# Substitutions in a nanobody against a Mammaliicoccus helix-turn-helix transcriptional regulator

Target sequence: MYKLKRKKFLVKLVEIDLNGNSFSKLVPINRSYLSNILTGKAKPSELMVLKFAKVLKCDVNEIFEVFDESGE

Starting nanobody, numbered sequentially like the target: QVQLQESGGGLVQAGGSLRLSCAASGSIRIILYMGWYRQAPGKQRELVAHSYLNFGPDYADSVKGRFTISRDNAKNTVYLQMNSLKPEDTAVYYCNALVFYRGGSYDDYWGQGTQVTVSS

Computed backbone of the complex, before any changes:
Amino acid sequence: MYKLKRKKFLVKLVEIDLNGNSFSKLVPINRSYLSNILTGKAKPSELMVLKFAKVLKCDVNEIFEVFDESGE
Amino acid sequence: QVQLQESGGGLVQAGGSLRLSCAASGSIRIILYMGWYRQAPGKQRELVAHSYLNFGPDYADSVKGRFTISRDNAKNTVYLQMNSLKPEDTAVYYCNALVFYRGGSYDDYWGQGTQVTVSS
């Protein structure tokens, strides 16, 4: 399972001159779903995680934390 | 350097309201989030609310529906409207911000805290 590193993600957006709207169009991803991922209300699939990493031009583990469903 | 200055704390009766303010000043390019944590005596500091740039706010479950965070980006200021206050809301409230500096680095900043006391 994947959990977004909220702080790292927000910083990365600024570093590559994106905001929530422009990032959502590039993935693409629904804006409500993006906000739910940011706040932890939704957990992205592995495919979605790879799309985030591709748009941000970074490694998955730079912006996502891998965890076990057992609540590691 | 960045400084966070809280105001608006105090003593209030249960069921009452307070409005906290936090102003950020210094070498600021962008504030990515601003918000509030609180710490009651003998307890761990906990998130109360964050206001994110270009995203919806985040609230602790214990305050949803009672507290409202808002942000004035022109003044680099965040507000916390606290309604229907309960004695368990008694804590020191700390302003917190993630700041991207002029010069390209970033860090989290914390205010000195403001006491909120809710009496029954």
């Amino acid at each position: 399972m994947y959990k977004l590193k909220r702080k790292k993600f927000l910083v990365k957006l600024v570093e590559i001159d994106l905001n929530g709207n422009s990032f959502s169009k590039l993935v693409p991803i629904n804006r409500s779903y993006l906000s739910n991922i940011l706040t932890g209300k939704a957990k992205p699939s592995e495919l979605m995680v790879l799309k985030f990493a591709k748009v941000l031009k970074c490694d998955v583990n730079e912006i996502f934390e891998v965890f076990d469903e057992s609540g590691e | 350097q960045v400084q966070l200055q809280e105001s608006g704390g105090g003593l209030v009766q249960a069921g009452g309201s307070l409005r906290l303010s936090c102003a950020a000043s210094g070498s600021i390019r962008i504030i990515l989030y601003m918000g509030w944590y609180r710490q009651a005596p003998g307890k761990q500091r906990e998130l109360v609310a964050h206001s994110y740039l270009n995203f919806g706010p985040d609230y602790a479950d214990s305050v949803k529906g009672r507290f409202t965070i808002s942000r004035d980006n022109a003044k680099n200021t965040v507000y916390l409207q606290m309604n229907s206050l309960k004695p368990e809301d008694t804590a020191v409230y700390y302003c917190n911000a993630l700041v991207f500096y002029r010069g390209g680095s970033y860090d989290d900043y914390w205010g000195q805290g403001t006491q909120v006391t809710v009496s029954s």

All structures and binding effects here are predictions from modelled interfaces, not measurements.

## 1. Y52→R and D58→T

With Y52→R and D58→T in the nanobody's CDR2, the variant ranked lower than the starting design. Y52 had hydrogen-bonded to target R6 and packed against L10 and L38, while D58 formed a salt bridge with R6. No reliable pose emerged, perhaps because a positive charge now faced that arginine and the acid was gone.

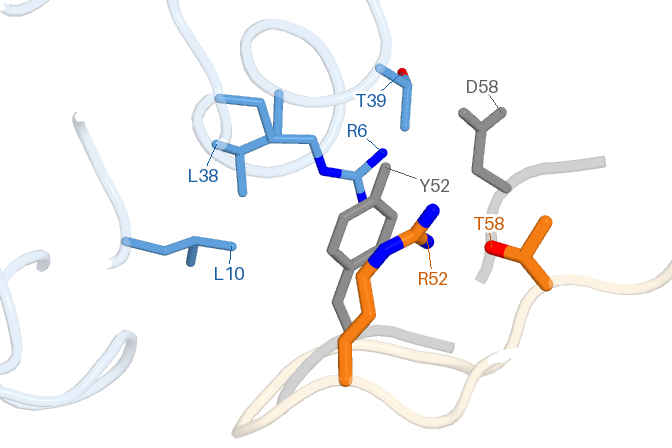
Y52→R and D58→T near target R6, L10, L38 and T39, with old side chains gray, new ones orange and target residues blue. In every panel, a dashed line is a polar contact in that particular model; the discussion ignores those that don't recur across predictions.

## 2. L32→F and Y106→I

Pairing L32→F in CDR1 with Y106→I in CDR3 was predicted to impair binding. L32 had rested on the target's helical L10, V11 and V14, and Y106 on V11. The variant could not be placed confidently. Both replacements were hydrophobic, so shape may have been the difficulty.

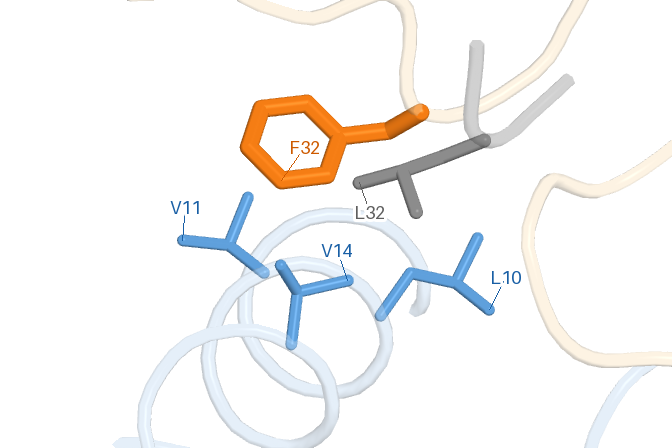
L32→F beside target L10, V11 and V14.

## 3. N54→D and L98→F

The modelled interface improved with N54→D in CDR2 and L98→F in CDR3, making this the running best. N54 had only grazed target N19 and G20; aspartate packed against both and hydrogen-bonded to the backbone of G20 and N21. The larger F98 kept contact with target K7 and also reached V11. Either gain could have offset the loss of binder D58's salt bridge to R6.

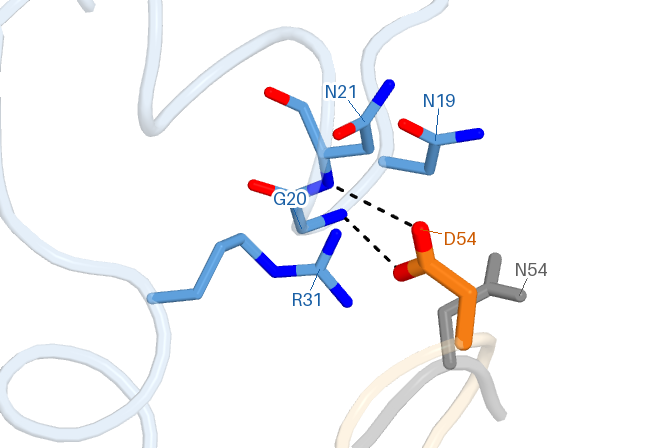
N54→D beside target N19, G20, N21 and R31.

## 4. F55→T

On its own, F55→T in CDR2 ranked far lower than the running best. The ring had nestled among target L13, G20, L34 and L38. Small, polar threonine probably could not fill this hydrophobic site, and no dependable pose was found.

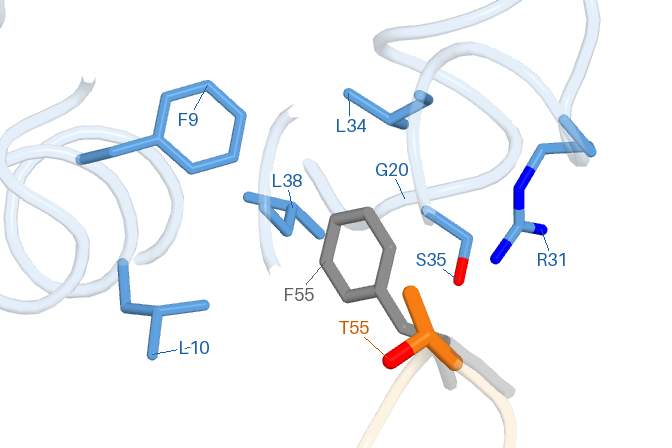
F55→T among target F9, L10, G20, R31, L34, S35 and L38.

## 5. D58→L and F100→H

The variant carrying D58→L and F100→H outperformed the running best in silico and replaced it. Leucine kept contact with target T39 but gave up a salt bridge to K41, while CDR3 position 100 had no stable contact before or after. The benefit may have been indirect: binder D54 gained a salt bridge to target R31 and F55 reached F9 and L10, although Y52 lost its hydrogen bond to R6.

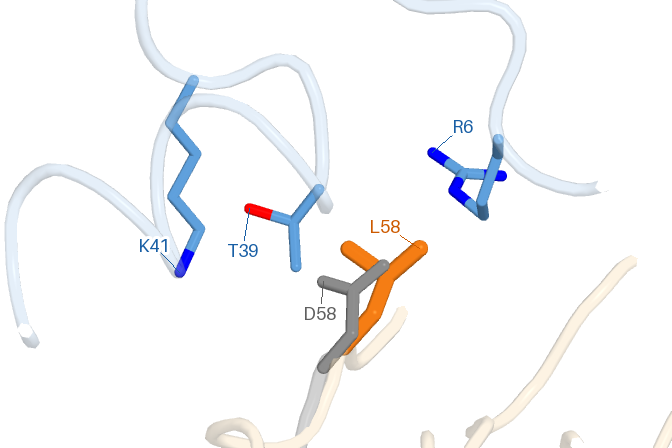
D58→L near target R6, T39 and K41.

## 6. L53→R and P57→T

Together, L53→R and P57→T in CDR2 underperformed in silico. L53 had packed against target L10 and V14, whereas arginine found no lasting partner; position 57 remained peripheral. Binder D54 also lost its packing on target N19 and G20 and its salt bridge to R31, suggesting that the loop had shifted.

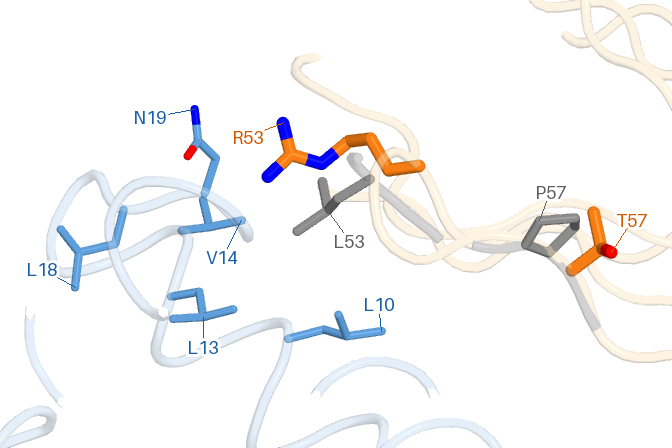
L53→R and P57→T, with target L10, L13, V14, L18 and N19.

## 7. Y52→F, F55→L and D108→K

Weaker binding was predicted for Y52→F, F55→L and D108→K combined. F52 kept tyrosine's packing and added target L10, but the smaller L55 lost F9, L10 and L13. In CDR3, D108's salt bridge with target K7 became an encounter between like charges. Lost packing and repulsion could both have contributed.

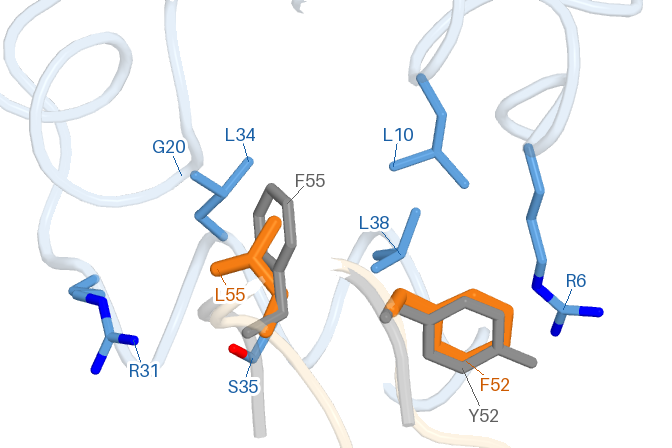
F55→L and Y52→F amid target R6, L10, G20, R31, L34, S35 and L38.

## 8. G56→I, L58→E and Y106→F

G56→I, L58→E and Y106→F were jointly predicted to improve binding, and all were carried forward. Isoleucine in CDR2 kept glycine's backbone hydrogen bond to target S35 and added packing on S32 and S35. E58 formed a salt bridge with target R6, to which binder Y52 again hydrogen-bonded. F106 extended its contact from target V11 to V14. Each substitution added something, so none could be singled out.

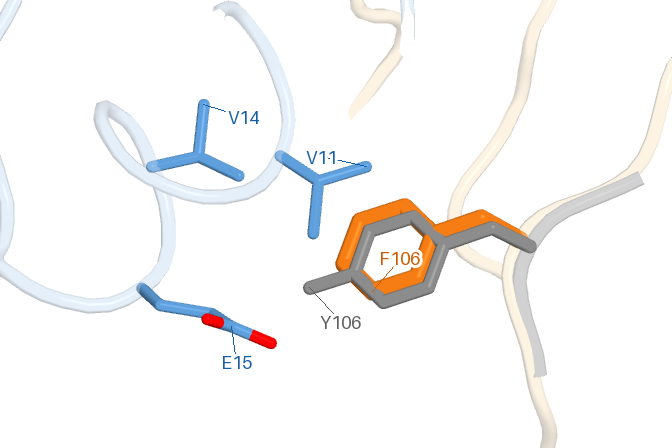
Y106→F beside target V11, V14 and E15.

## 9. D54→P and F55→H

Introducing D54→P and F55→H made the modelled interface deteriorate sharply, leaving no trustworthy pose. Proline lacked the carboxylate that had paired with target R31, and it also constrains the backbone. Histidine kept a ring, but probably too polar a ring for the site lined by target F9, L13, L34 and L38.

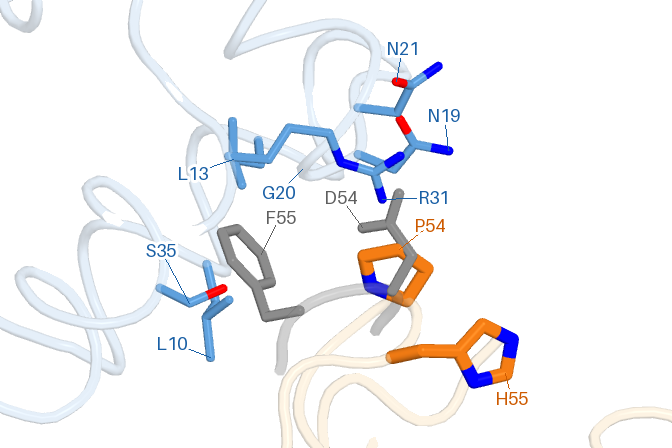
F55→H and D54→P laid onto the earlier pose, with target L10, L13, N19, G20, N21, R31 and S35.

## 10. L32→R, I56→R and D108→N

A variant with L32→R, I56→R and D108→N ranked far lower. Arginines replaced the binder's hydrophobic contacts with target L10, V11 and V14 and its packing on S32 and S35, while asparagine removed the charge opposite K7. Any of these might explain why the pose became uncertain.

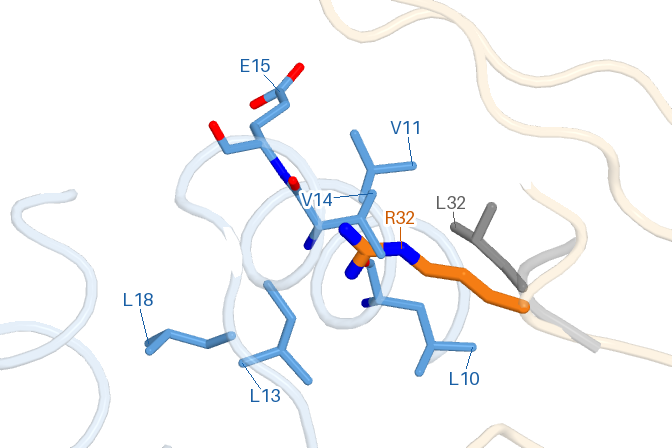
L32→R laid onto the earlier pose, near target L10, V11, L13, V14, E15 and L18.

## 11. E58→D and F98→L

Restoring the starting residues through E58→D and F98→L was predicted to weaken binding. The shorter acid still reached target R6 and T39. Leucine, however, lost target V11, and binder Y33 lost K7, so reduced packing seemed the likelier cause.

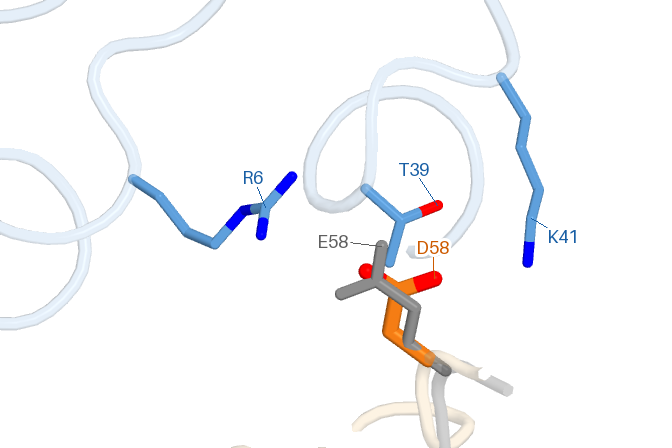
E58→D near target R6, T39 and K41.

## 12. F55→L and F98→R

The combination of F55→L and F98→R underperformed badly in silico. It removed both the ring lodged against target F9, L13, L34 and L38 and the ring lying on K7 and V11. Without a credible pose, their effects could not be separated.

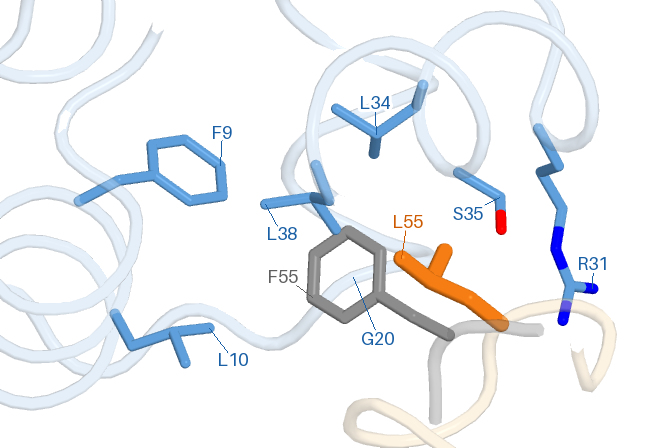
F55→L among target F9, L10, G20, R31, L34, S35 and L38.

## 13. L53→R

Made alone, L53→R was predicted to bind more tightly and became the running best. Arginine traded packing on target L10 and V14 for a hydrogen bond to the L18 backbone and contact with N19. Its long, polar-tipped side chain apparently suited this target loop. The lower rank of variant 6 may therefore have reflected P57→T or the different residues then at binder positions 56, 58 and 106.

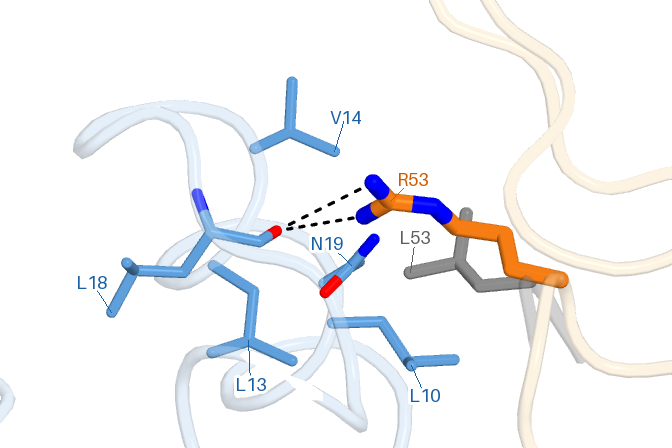
L53→R beside target L10, L13, V14, L18 and N19.

## 14. Y52→V and D54→E

With Y52→V and D54→E, the modelled interface deteriorated greatly. Valine still touched target L10 and L38 but lost R6, which binder H50 picked up. Glutamate kept the charge yet lost the R31 salt bridge and the hydrogen bond to N21, suggesting that length mattered too. Binder R53 also let go of target L18 and N19.

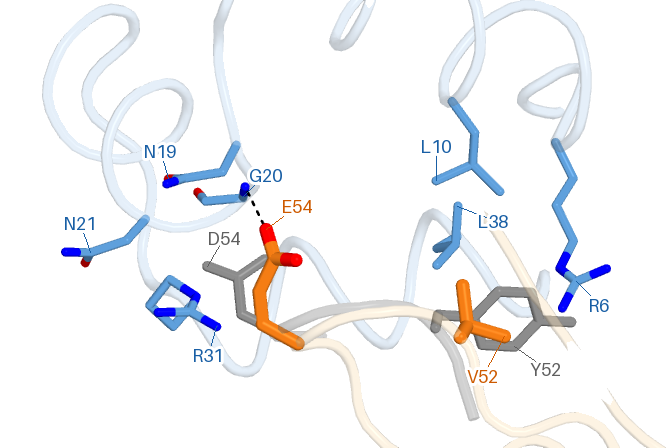
D54→E and Y52→V, with target R6, L10, N19, G20, N21, R31 and L38.

## 15. R53→L and D54→G

R53→L with D54→G ranked lower than the running best. The binder's backbone formed hydrogen bonds with target G20, N21 and R31, but the bond to L18, the packing on N19 and the R31 salt bridge disappeared. Backbone bonding apparently did not make up for those side chains.

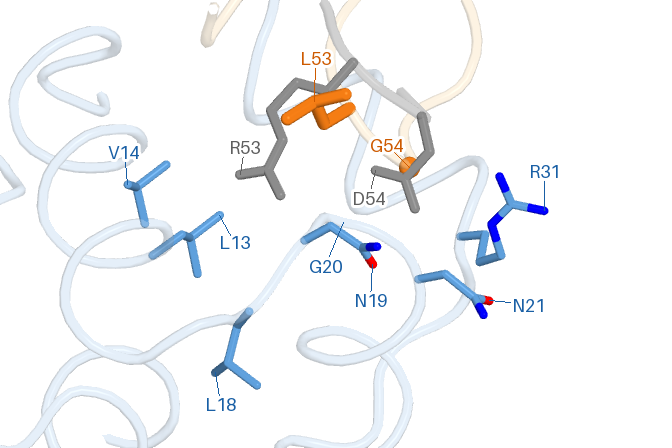
D54→G and R53→L near target L13, V14, L18, N19, G20, N21 and R31.

## 16. L32→V and D54→S

Much weaker binding was predicted for L32→V with D54→S. The shorter valine held target L10 but no longer reached V11 or V14. Serine hydrogen-bonded to target N19 and stayed against G20 and N21, but could not supply a salt bridge to R31. Both losses plausibly mattered.

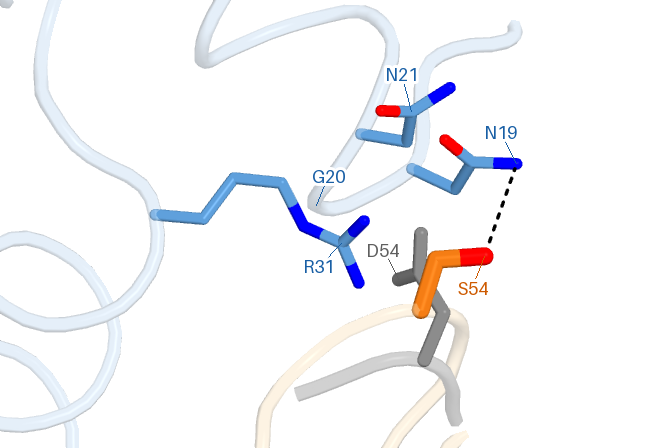
D54→S beside target N19, G20, N21 and R31.

## 17. F98→R

By itself, F98→R was predicted to impair binding severely, and it yielded no reliable pose. Phenylalanine had covered target K7 and V11; arginine would put a positive charge beside the lysine and suit the valine poorly. This substitution could have sufficed to explain variant 12.

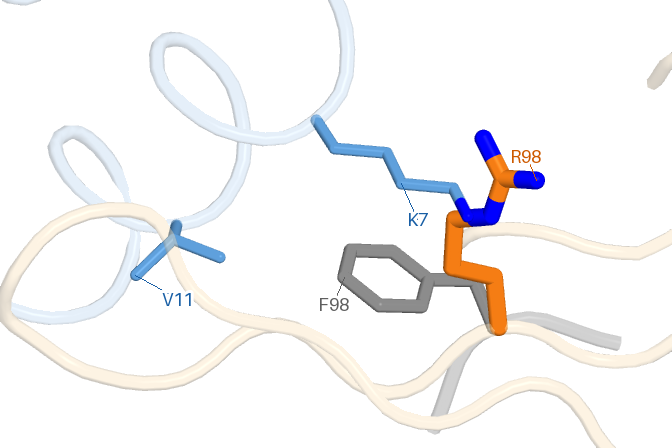
F98→R laid onto the earlier pose, beside target K7 and V11.

## 18. D54→N and F55→L

The variant bearing D54→N and F55→L ranked far lower. Neutral asparagine lost the salt bridge to target R31 and the hydrogen bonds to G20 and N21. Leucine retained target G20 and L34 but lost F9, L13, S35 and L38. Even chemically similar replacements thus loosened CDR2's modelled grip.

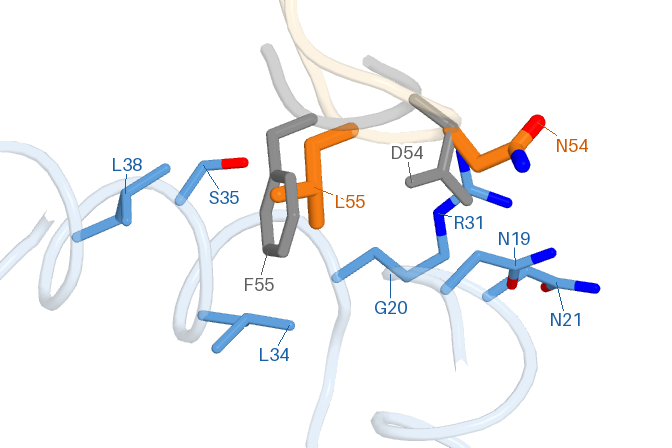
F55→L and D54→N among target N19, G20, N21, R31, L34, S35 and L38.

## 19. I56→T and F98→L

I56→T plus F98→L underperformed by a wide margin in silico. Threonine added a hydrogen bond to target S35 but surrendered the packing on S32 and S35, while leucine again lost V11. The new bond apparently did not compensate.

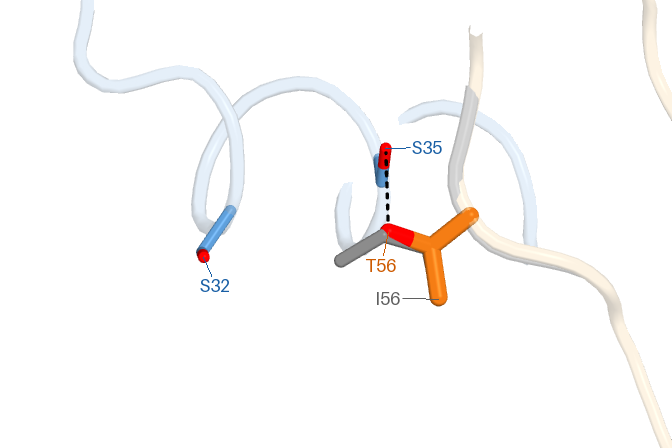
I56→T beside target S32 and S35.

## What the predictions favor

Variant 13 was the best overall, ranking far above the start with a confidently modelled interface. It carried L53→R, N54→D, G56→I, D58→E, L98→F, F100→H and Y106→F.

Final sequence: QVQLQESGGGLVQAGGSLRLSCAASGSIRIILYMGWYRQAPGKQRELVAHSYRDFIPEYADSVKGRFTISRDNAKNTVYLQMNSLKPEDTAVYYCNAFVHYRGGSFDDYWGQGTQVTVSS

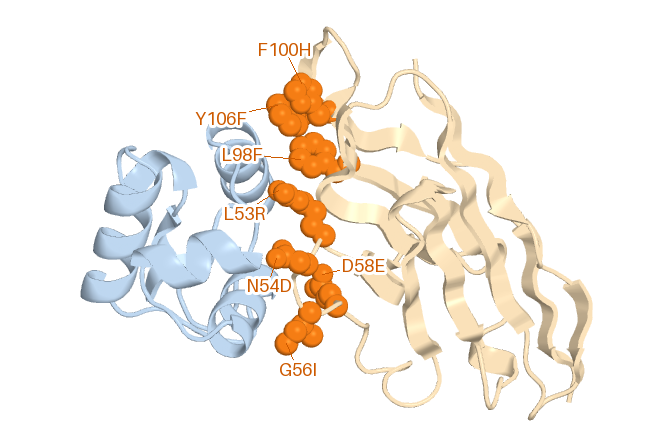
The final complex, with the target pale blue, the binder pale orange and side chains that differ from the start as orange spheres.

In CDR2, the predictions favored F55 filling the site formed by target F9, L13, L34 and L38. Beside it, they favored a short acid, D54, facing target G20, N21 and R31, with R53 reaching the L18 backbone and I56 packing on S32 and S35. Binder Y52 and E58 engaged target R6, although an acid at 58 was not always required.

Along the target's K7–V14 helical face, they favored hydrophobic coverage from binder I30, L32, Y33, F98 and F106, with D108 countering K7's charge.

Most substitutions were tested in groups, so individual preferences remain inferences. The predictions argued against smaller or polar residues at binder position 55, replacing D54, shrinking the hydrophobic side chains at 32, 56 and 98, and placing positive charge opposite target R6 or K7.